# Mutating a minibinder against a Burkholderiales winged-helix regulator

The target was a winged helix-turn-helix transcriptional regulator from Burkholderiales, possibly a single domain of it. Its site was helical, mixing hydrophobic patches with several arginines.

Target sequence: MPKKVDTVNQQAGDPVAGVVDALHAVVHRLRAAAAAEPLEDGLAPMEGRALGFFLRQPGATASQLVEHSGRDKAQVARLVAVLRERGLLEARPDEQDRRISRLHPTAAAARLHQRVMQVRRRSAAQALAVLNQDEQRQLQALLQRVAAGG

Starting binder, 79 residues: SEDEAVVKIFYGLNIYKAILKKQIEELEKKGDEGSEELKFLKKQKSDVEDLIDFFYDPAEDIFESNGQADLFYFIYNIQ

Here is the predicted structure of the unmutated complex.
């Protein structure tokens, strides 16, 4: 059973603490919901980002993903290798400089990514469904206050 | 709607990541490397980063469809 939220010790004038507690609870529910999704051969979170990047920019390079994602070259190289091994990306040499490897998503990649996107949207809605509309408004208001800096 | 849920969650995750990053930096400045609190915060931050990646593509799609691409990148880069 989840722990009862202890609100007795919260400082009344510190909305950041309330937002942090709420975000922790949301993270817990999202992880549980993600683990429950029946998606055989899905995409790890960063695999989905990488595939989405190449779906929007077919023929981009791994270096362009490094720049876009802020991940280091070694991480991106391993990620691209996994996606190629799964048949989700194809490498083709650049027409003008054949030393440059350009990455093209396959039709299978597009289909898998679309299904994963739908699952992730439903996971978000499912996680917030445990809150009624008033509670969702309160959570939104707390987040907006933190983002505005007070 | 499903889109509103994605937006709210993505926003909250990026705020929480920034809070965790600051808390971790403060403990590291004090030389508390290896403490149980630091280990816990780093695990929480890693979990949050995975969820940000999980929701990144649907969030980006929604913000871009609404003409709000600049806001998406502002949220993603919250320090």
């Amino acid at each position: 059973m989840p722990k009862k939220v202890d609100t007795v010790n919260q400082q009344a004038g510190d909305p950041v603490a309330g937002v942090v507690d709420a975000l922790h609870a949301v993270v817990h529910r999202l992880r549980a919901a993600a683990a429950a999704e029946p998606l055989e051969d899905g995409l790890a979170p960063m695999e989905g980002r990488a595939l989405g990047f190449f779906l929007r920019q077919p023929g981009a390079t791994a270096s362009q993903l490094v720049e876009h994602s802020g991940r280091d070259k070694a991480q991106v190289a391993r990620l691209v290798a996994v996606l190629r091994e799964r048949g989700l990306l194809e490498a083709r040499p650049d027409e003008q400089d054949r030393r440059i490897s350009r990455l093209h998503p396959t039709a299978a990649a597009a289909r898998l990514h679309q299904r994963v996107m739908q699952v992730r949207r439903r996971s978000a809605a499912q996680a917030l469904a445990v809150l009624n509309q008033d509670e969702q408004r309160q959570l939104q208001a707390l987040l907006q206050r933190v983002a505005a800096g007070g | 709607s499903e889109d509103e849920a994605v937006v709210k969650i993505f926003y909250g995750l990026n705020i929480y990541k920034a809070i965790l990053k600051k808390q971790i930096e403060e403990l590291e400045k004090k030389g508390d490397e290896g403490s149980e609190e630091l280990k816990f915060l780093k695990k929480q931050k890693s979990d949050v980063e995975d969820l940000i990646d999980f929701f990144y593509d649907p969030a980006e799609d929604i913000f871009e469809s609404n003409g709000q691409a600049d806001l998406f990148y502002f949220i993603y880069n919250i320090q």

All structures and binding changes here were computed, not measured. Each step mutated the reference, the best design so far, and was compared with it.

## 1. I9F and I15V

These helix 1 mutations weakened predicted binding and were dropped. The larger F9 kept target L128 but traded A124 for V26 and L30. V15 only grazed target L143 and A147, where isoleucine had packed.

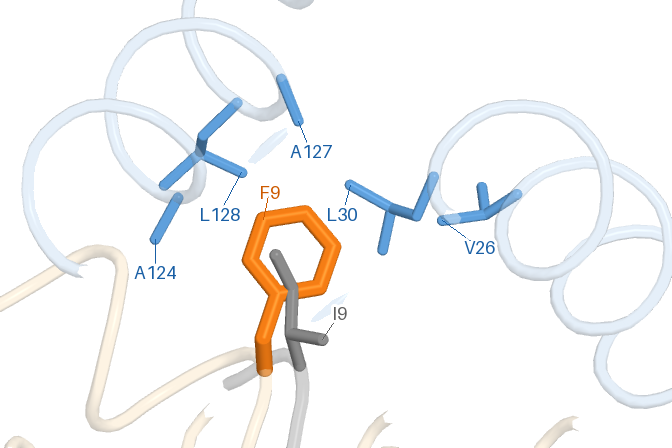
I9F beside target V26, L30, A124 and L128, with the old side chain gray, the new one orange and the target blue. Dashes in these pictures mark polar contacts in a single prediction; some don't hold up in repeat predictions, and the text doesn't count them.

## 2. F55H, D57Y and D61E

On the target, this helix 2 trio was a probable impairment in the model, and was discarded. The more polar H55 lost target A124. Y57 packed against target G52, V116 and M117 but gave up the R56 salt bridge, while E61 bridged to target R56 instead of R121.

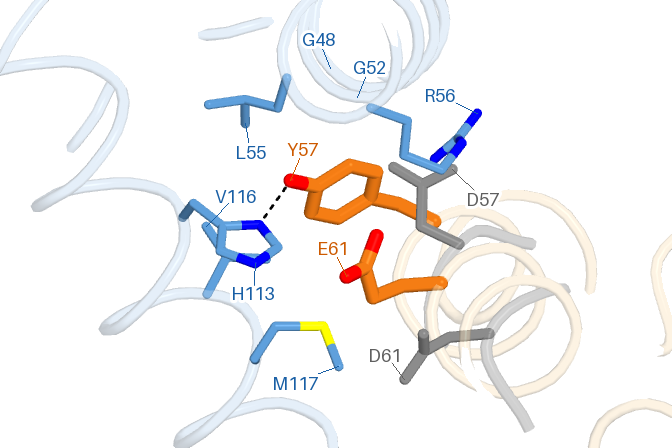
D57Y and D61E near target R56, H113, V116 and M117.

## 3. D50E and F54Y

For this helix 2 variant, predicted binding strength grew, making it the reference. The longer E50 reached a salt bridge with target R31, and Y54's hydroxyl hydrogen-bonded to target E37. Either could have helped.

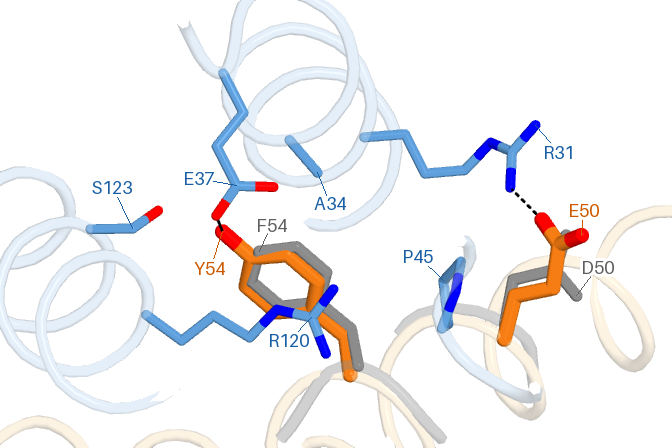
F54Y and D50E near target R31, E37, P45 and R120.

## 4. E2S and D57Y

Given these mutations, the model expected diminished binding, so the reference stood. S2, in helix 1, lost target A125. Y57 again exchanged the salt bridge to target R56 for broader packing, suggesting that bulk was no advantage there.

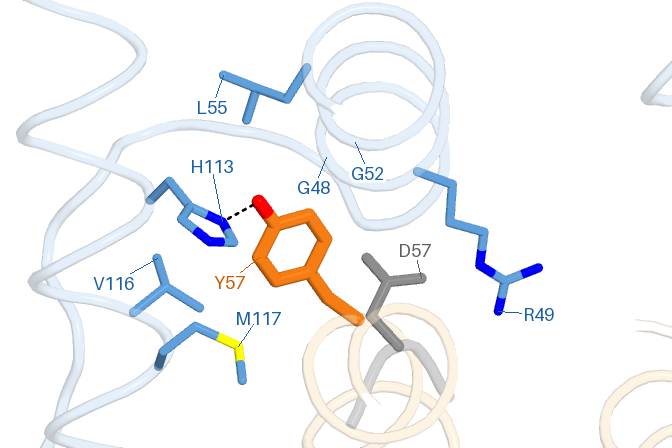
D57Y near target G48, G52, H113 and M117.

## 5. Y11I and D47E

With this pair, predicted binding stayed put, and neither was kept. In helix 1, the smaller I11 held target L143 but lost Q144 and A147. In helix 2, E47 packed on target R31 without the former salt bridge. Both losses seemed tolerable.

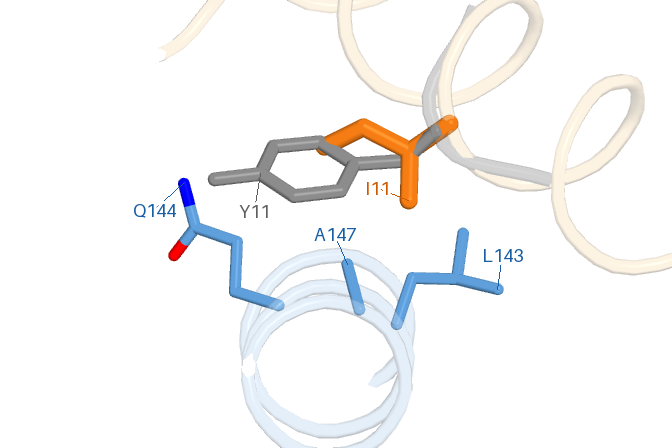
Y11I beside target L143, Q144 and A147.

## 6. E4Q and I9L

The prediction was essentially no change in binding, so the reference remained. Q4, previously off the interface, just brushed target Q133. L9 kept target A124 and L128 and added L30, as suited a similarly sized aliphatic residue.

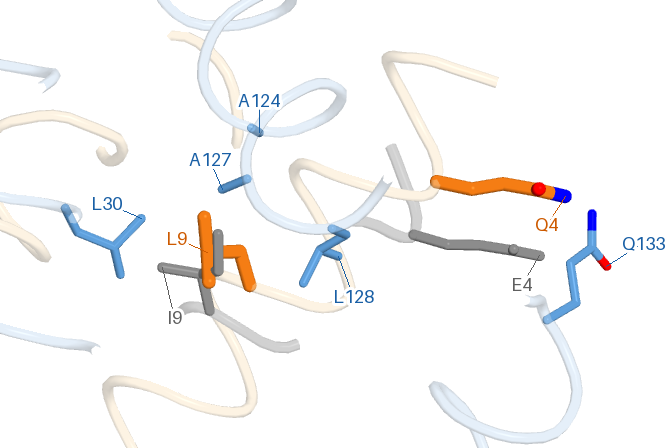
I9L and E4Q near target L30, A124, L128 and Q133.

## 7. F40L and Y54K

These helix 2 mutations strengthened predicted binding and were carried forward. L40 lost the packing on target M1 and H24. K54 kept target A34 and the backbone hydrogen bond to R120, but lost E37 and P45 and put positive charge near R120. Those changes did not explain the gain, though binder F55 newly packed on target L30 and R120.

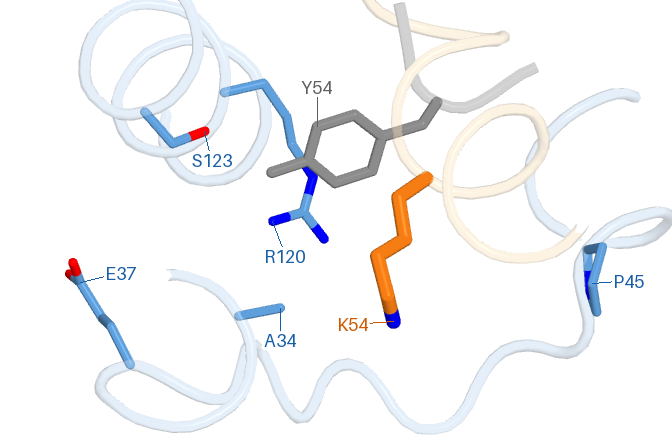
Y54K near target A34, E37, P45 and R120.

## 8. Y56K and D61Y

The model showed a probable large impairment, and the pair was dropped. In helix 2, Y56 had packed on target R49 and D61 on H113. The variant could not be placed reliably, but lysine beside R49 might have been repelled.

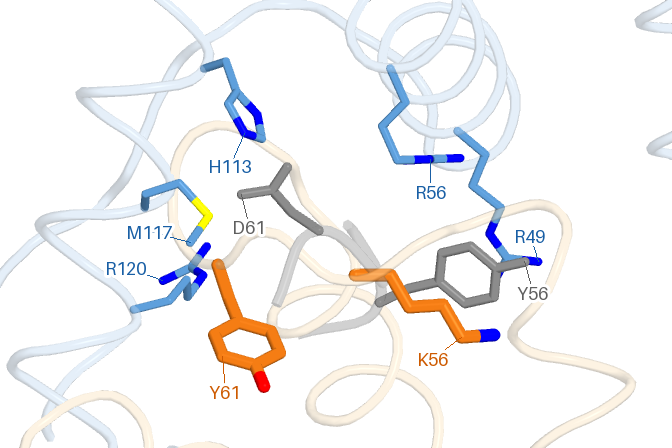
D61Y and Y56K, laid onto the earlier pose, near target R49, R56 and H113.

## 9. Y11M, L51V and F74K

Predicted binding strength shrank, leaving the reference in place. M11 lost target V146 and the hydrogen bond to A147's backbone. The shorter V51, in helix 2, lost target V27. K74, in helix 3, swapped packing on target G150 for a hydrogen bond to A148's backbone. Thinner hydrophobic packing was a plausible cause.

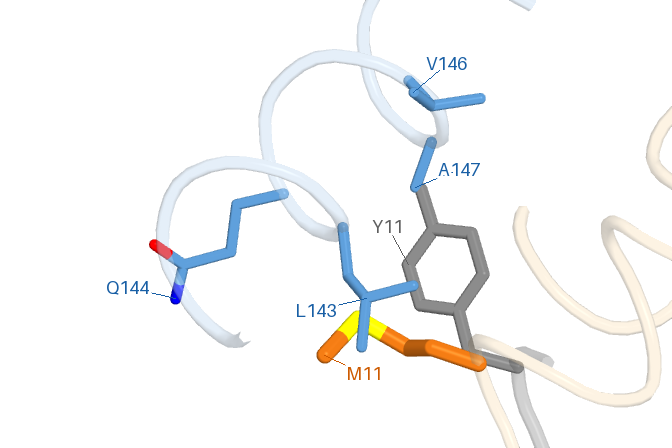
Y11M beside target L143, Q144, V146 and A147.

## 10. Y11F and Y56H

The model expected greatly diminished binding, and both were discarded. No dependable pose emerged. F11 lacked the hydroxyl available for bonding to target A147, and H56 offered target R49 a smaller ring. Since isoleucine had been tolerated at 11, suspicion fell more on losing Y56.

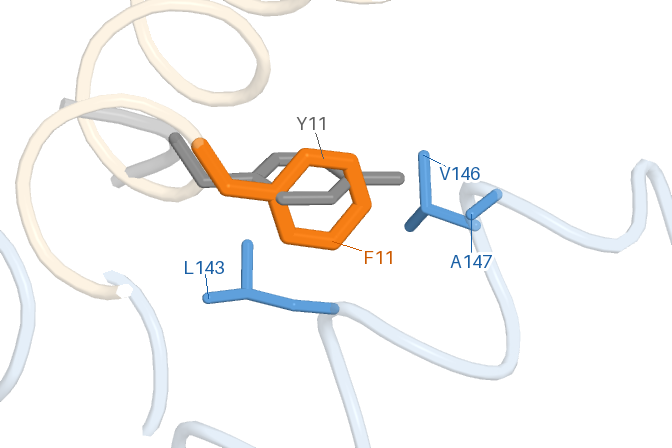
Y11F beside target L143, V146 and A147.

## 11. K8Y and I9K

Predicted binding went down sharply, so the reference stayed. K8 had packed on target L128 and L143, and I9 on target L30, A124 and L128. The new pose was uncertain, but a charge in that hydrophobic patch was probably costly.

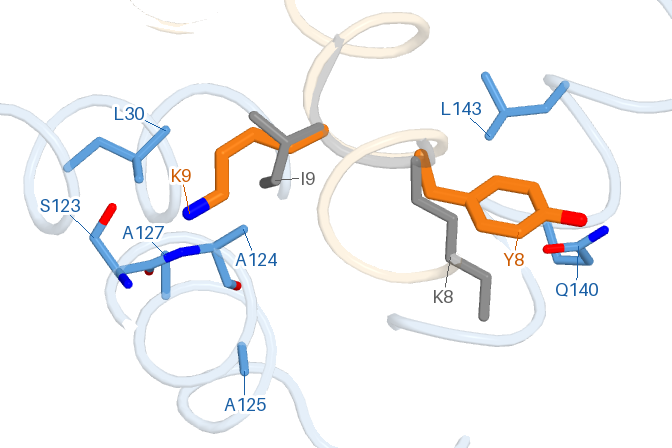
K8Y and I9K, laid onto the earlier pose, near target L30, A124 and L143.

## 12. E4Q, G12A and D57N

This gave a better predicted binder, which became the reference. Q4 made no lasting contact. In helix 1, where glycine had skimmed target L23 and L143, A12 packed on L139; alanine also generally stabilizes helices. N57 replaced packing on target R49 with a hydrogen bond to the backbone of target G48, which its amide could donate. Individual contributions were not separated.

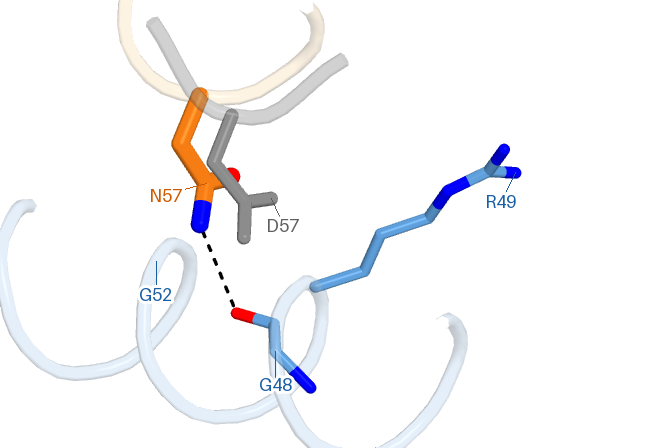
D57N beside target G48, R49 and G52.

## 13. V48M and F55W

These helix 2 mutations greatly weakened predicted binding and were dropped. M48 still packed on target V27, while W55 kept target L30 and R120 but traded A124 for S123. Binder D47 also lost its packing on target R31, hinting that the extra bulk shifted the helix.

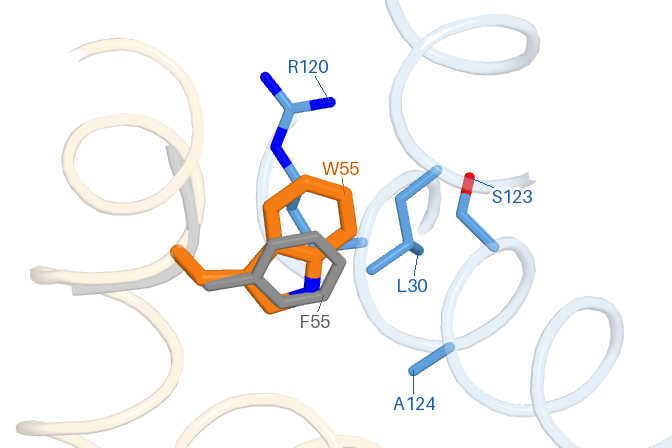
F55W near target L30, R120, S123 and A124.

## 14. G34D and K54Y

The model showed a probable impairment, so neither was kept. Binder position 34, in a loop, stayed off the target. Y54 regained target P45 and hydrogen-bonded to E37 and S123, while binder I19, P58 and D61 lost packing. The added hydrogen bonds did not secure a gain.

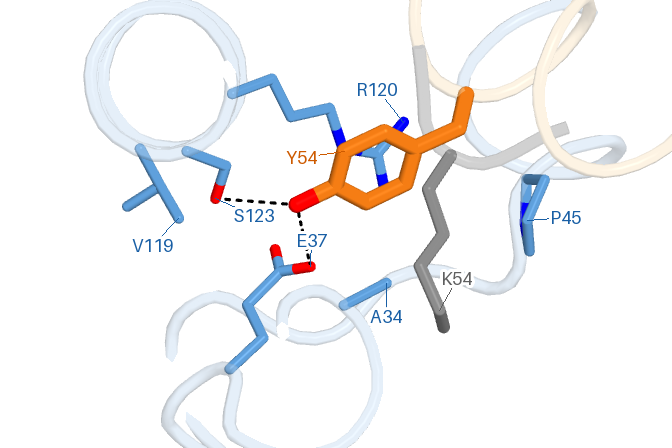
K54Y near target A34, E37, P45 and S123.

## 15. K8I and K54Y

Predicted binding strength persisted, and so did the reference. I8 extended its packing from target L128 to Q136, L139 and Q140, and Y54 again bonded to target E37. Either I8 offset a cost of tyrosine, or the loss in step 14 owed more to replacing the loop glycine.

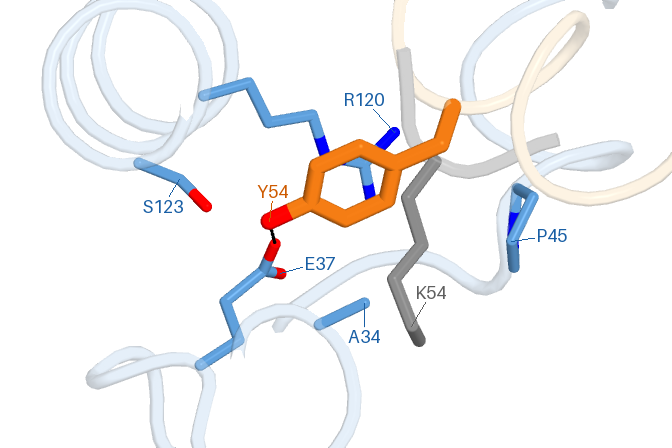
K54Y near target A34, E37, P45 and R120.

## 16. E2A and V48E

The model expected diminished binding, and the pair was discarded. A2 still touched target R121, but without a complementary charge. E48 gained a salt bridge to target R31 yet placed a carboxylate against hydrophobic V27, possibly a poor trade.

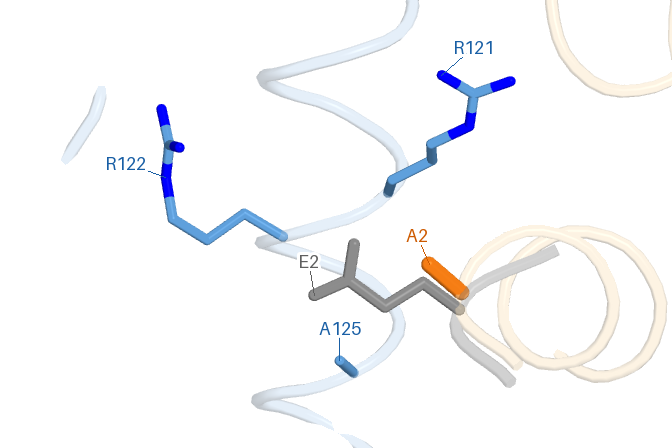
E2A near target R121, R122 and A125.

## 17. A12W and D53M

Predicted binding stayed about level, so neither was adopted. W12 spread from target L139 onto L128, L131, Q136 and L143. M53, in helix 2, packed on target P45 and R49 but lost the R49 salt bridge. The effects might have cancelled.

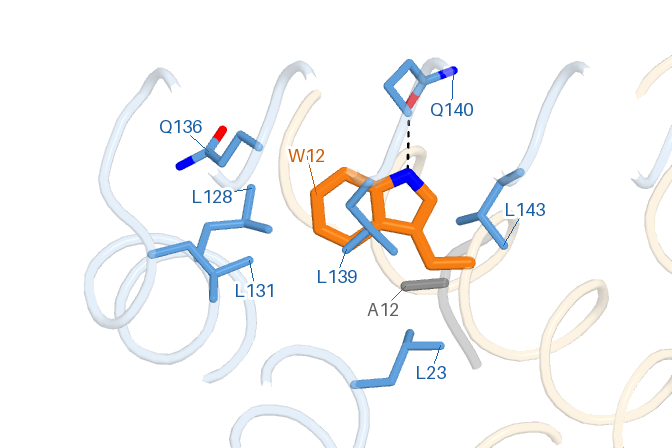
A12W among target L128, L131, L139 and L143.

## The final design

The best design came from step 12 and carried E4Q, G12A, F40L, D50E, F54K and D57N. Its predicted binding was far better than the start's, with a confidently modelled interface.

Final sequence: SEDQAVVKIFYALNIYKAILKKQIEELEKKGDEGSEELKLLKKQKSDVEELIDKFYNPAEDIFESNGQADLFYFIYNIQ

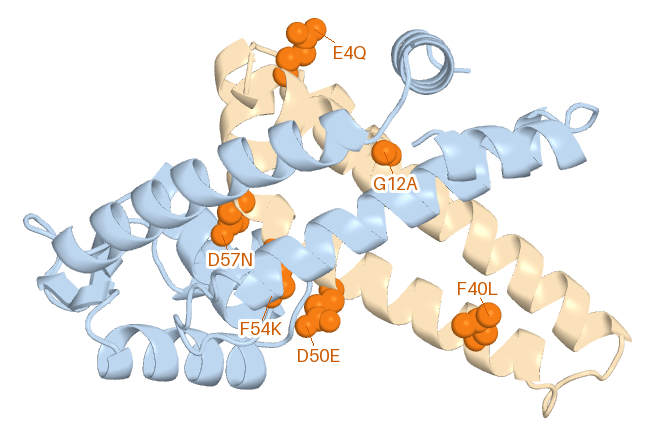
The final complex, with the target pale blue, the binder pale orange and side chains differing from the start as orange spheres.

## What this target wants

Mutations always came in groups, so individual preferences remain inferences. The predictions favored a fitted hydrophobic core: binder isoleucine or leucine at 9 and phenylalanine at 55 against target L30 and A124, with V48 and L51 on target V27. Binder Y11 and A12 covered the target's L139 and L143 patch, where isoleucine at 11 and tryptophan at 12 were tolerated. Binder Y16 stayed on target L23 and V27, though it was never varied.

Around that core, the favored design paired acids with target arginines: D3 and E2 by R121, D47 with R31, D53 with R49, and E60 and D61 with R56. The predictions also favored keeping Y56 against target R49 and a compact polar residue at 57. Position 54 accepted lysine or tyrosine, both keeping the backbone hydrogen bond to target R120.

The predictions argued against charge at 9 or 48, larger side chains at 9, 48, 55 or 57, histidine at 55, trimming E2 and replacing Y56. Extra contacts alone did not reliably improve modelled binding.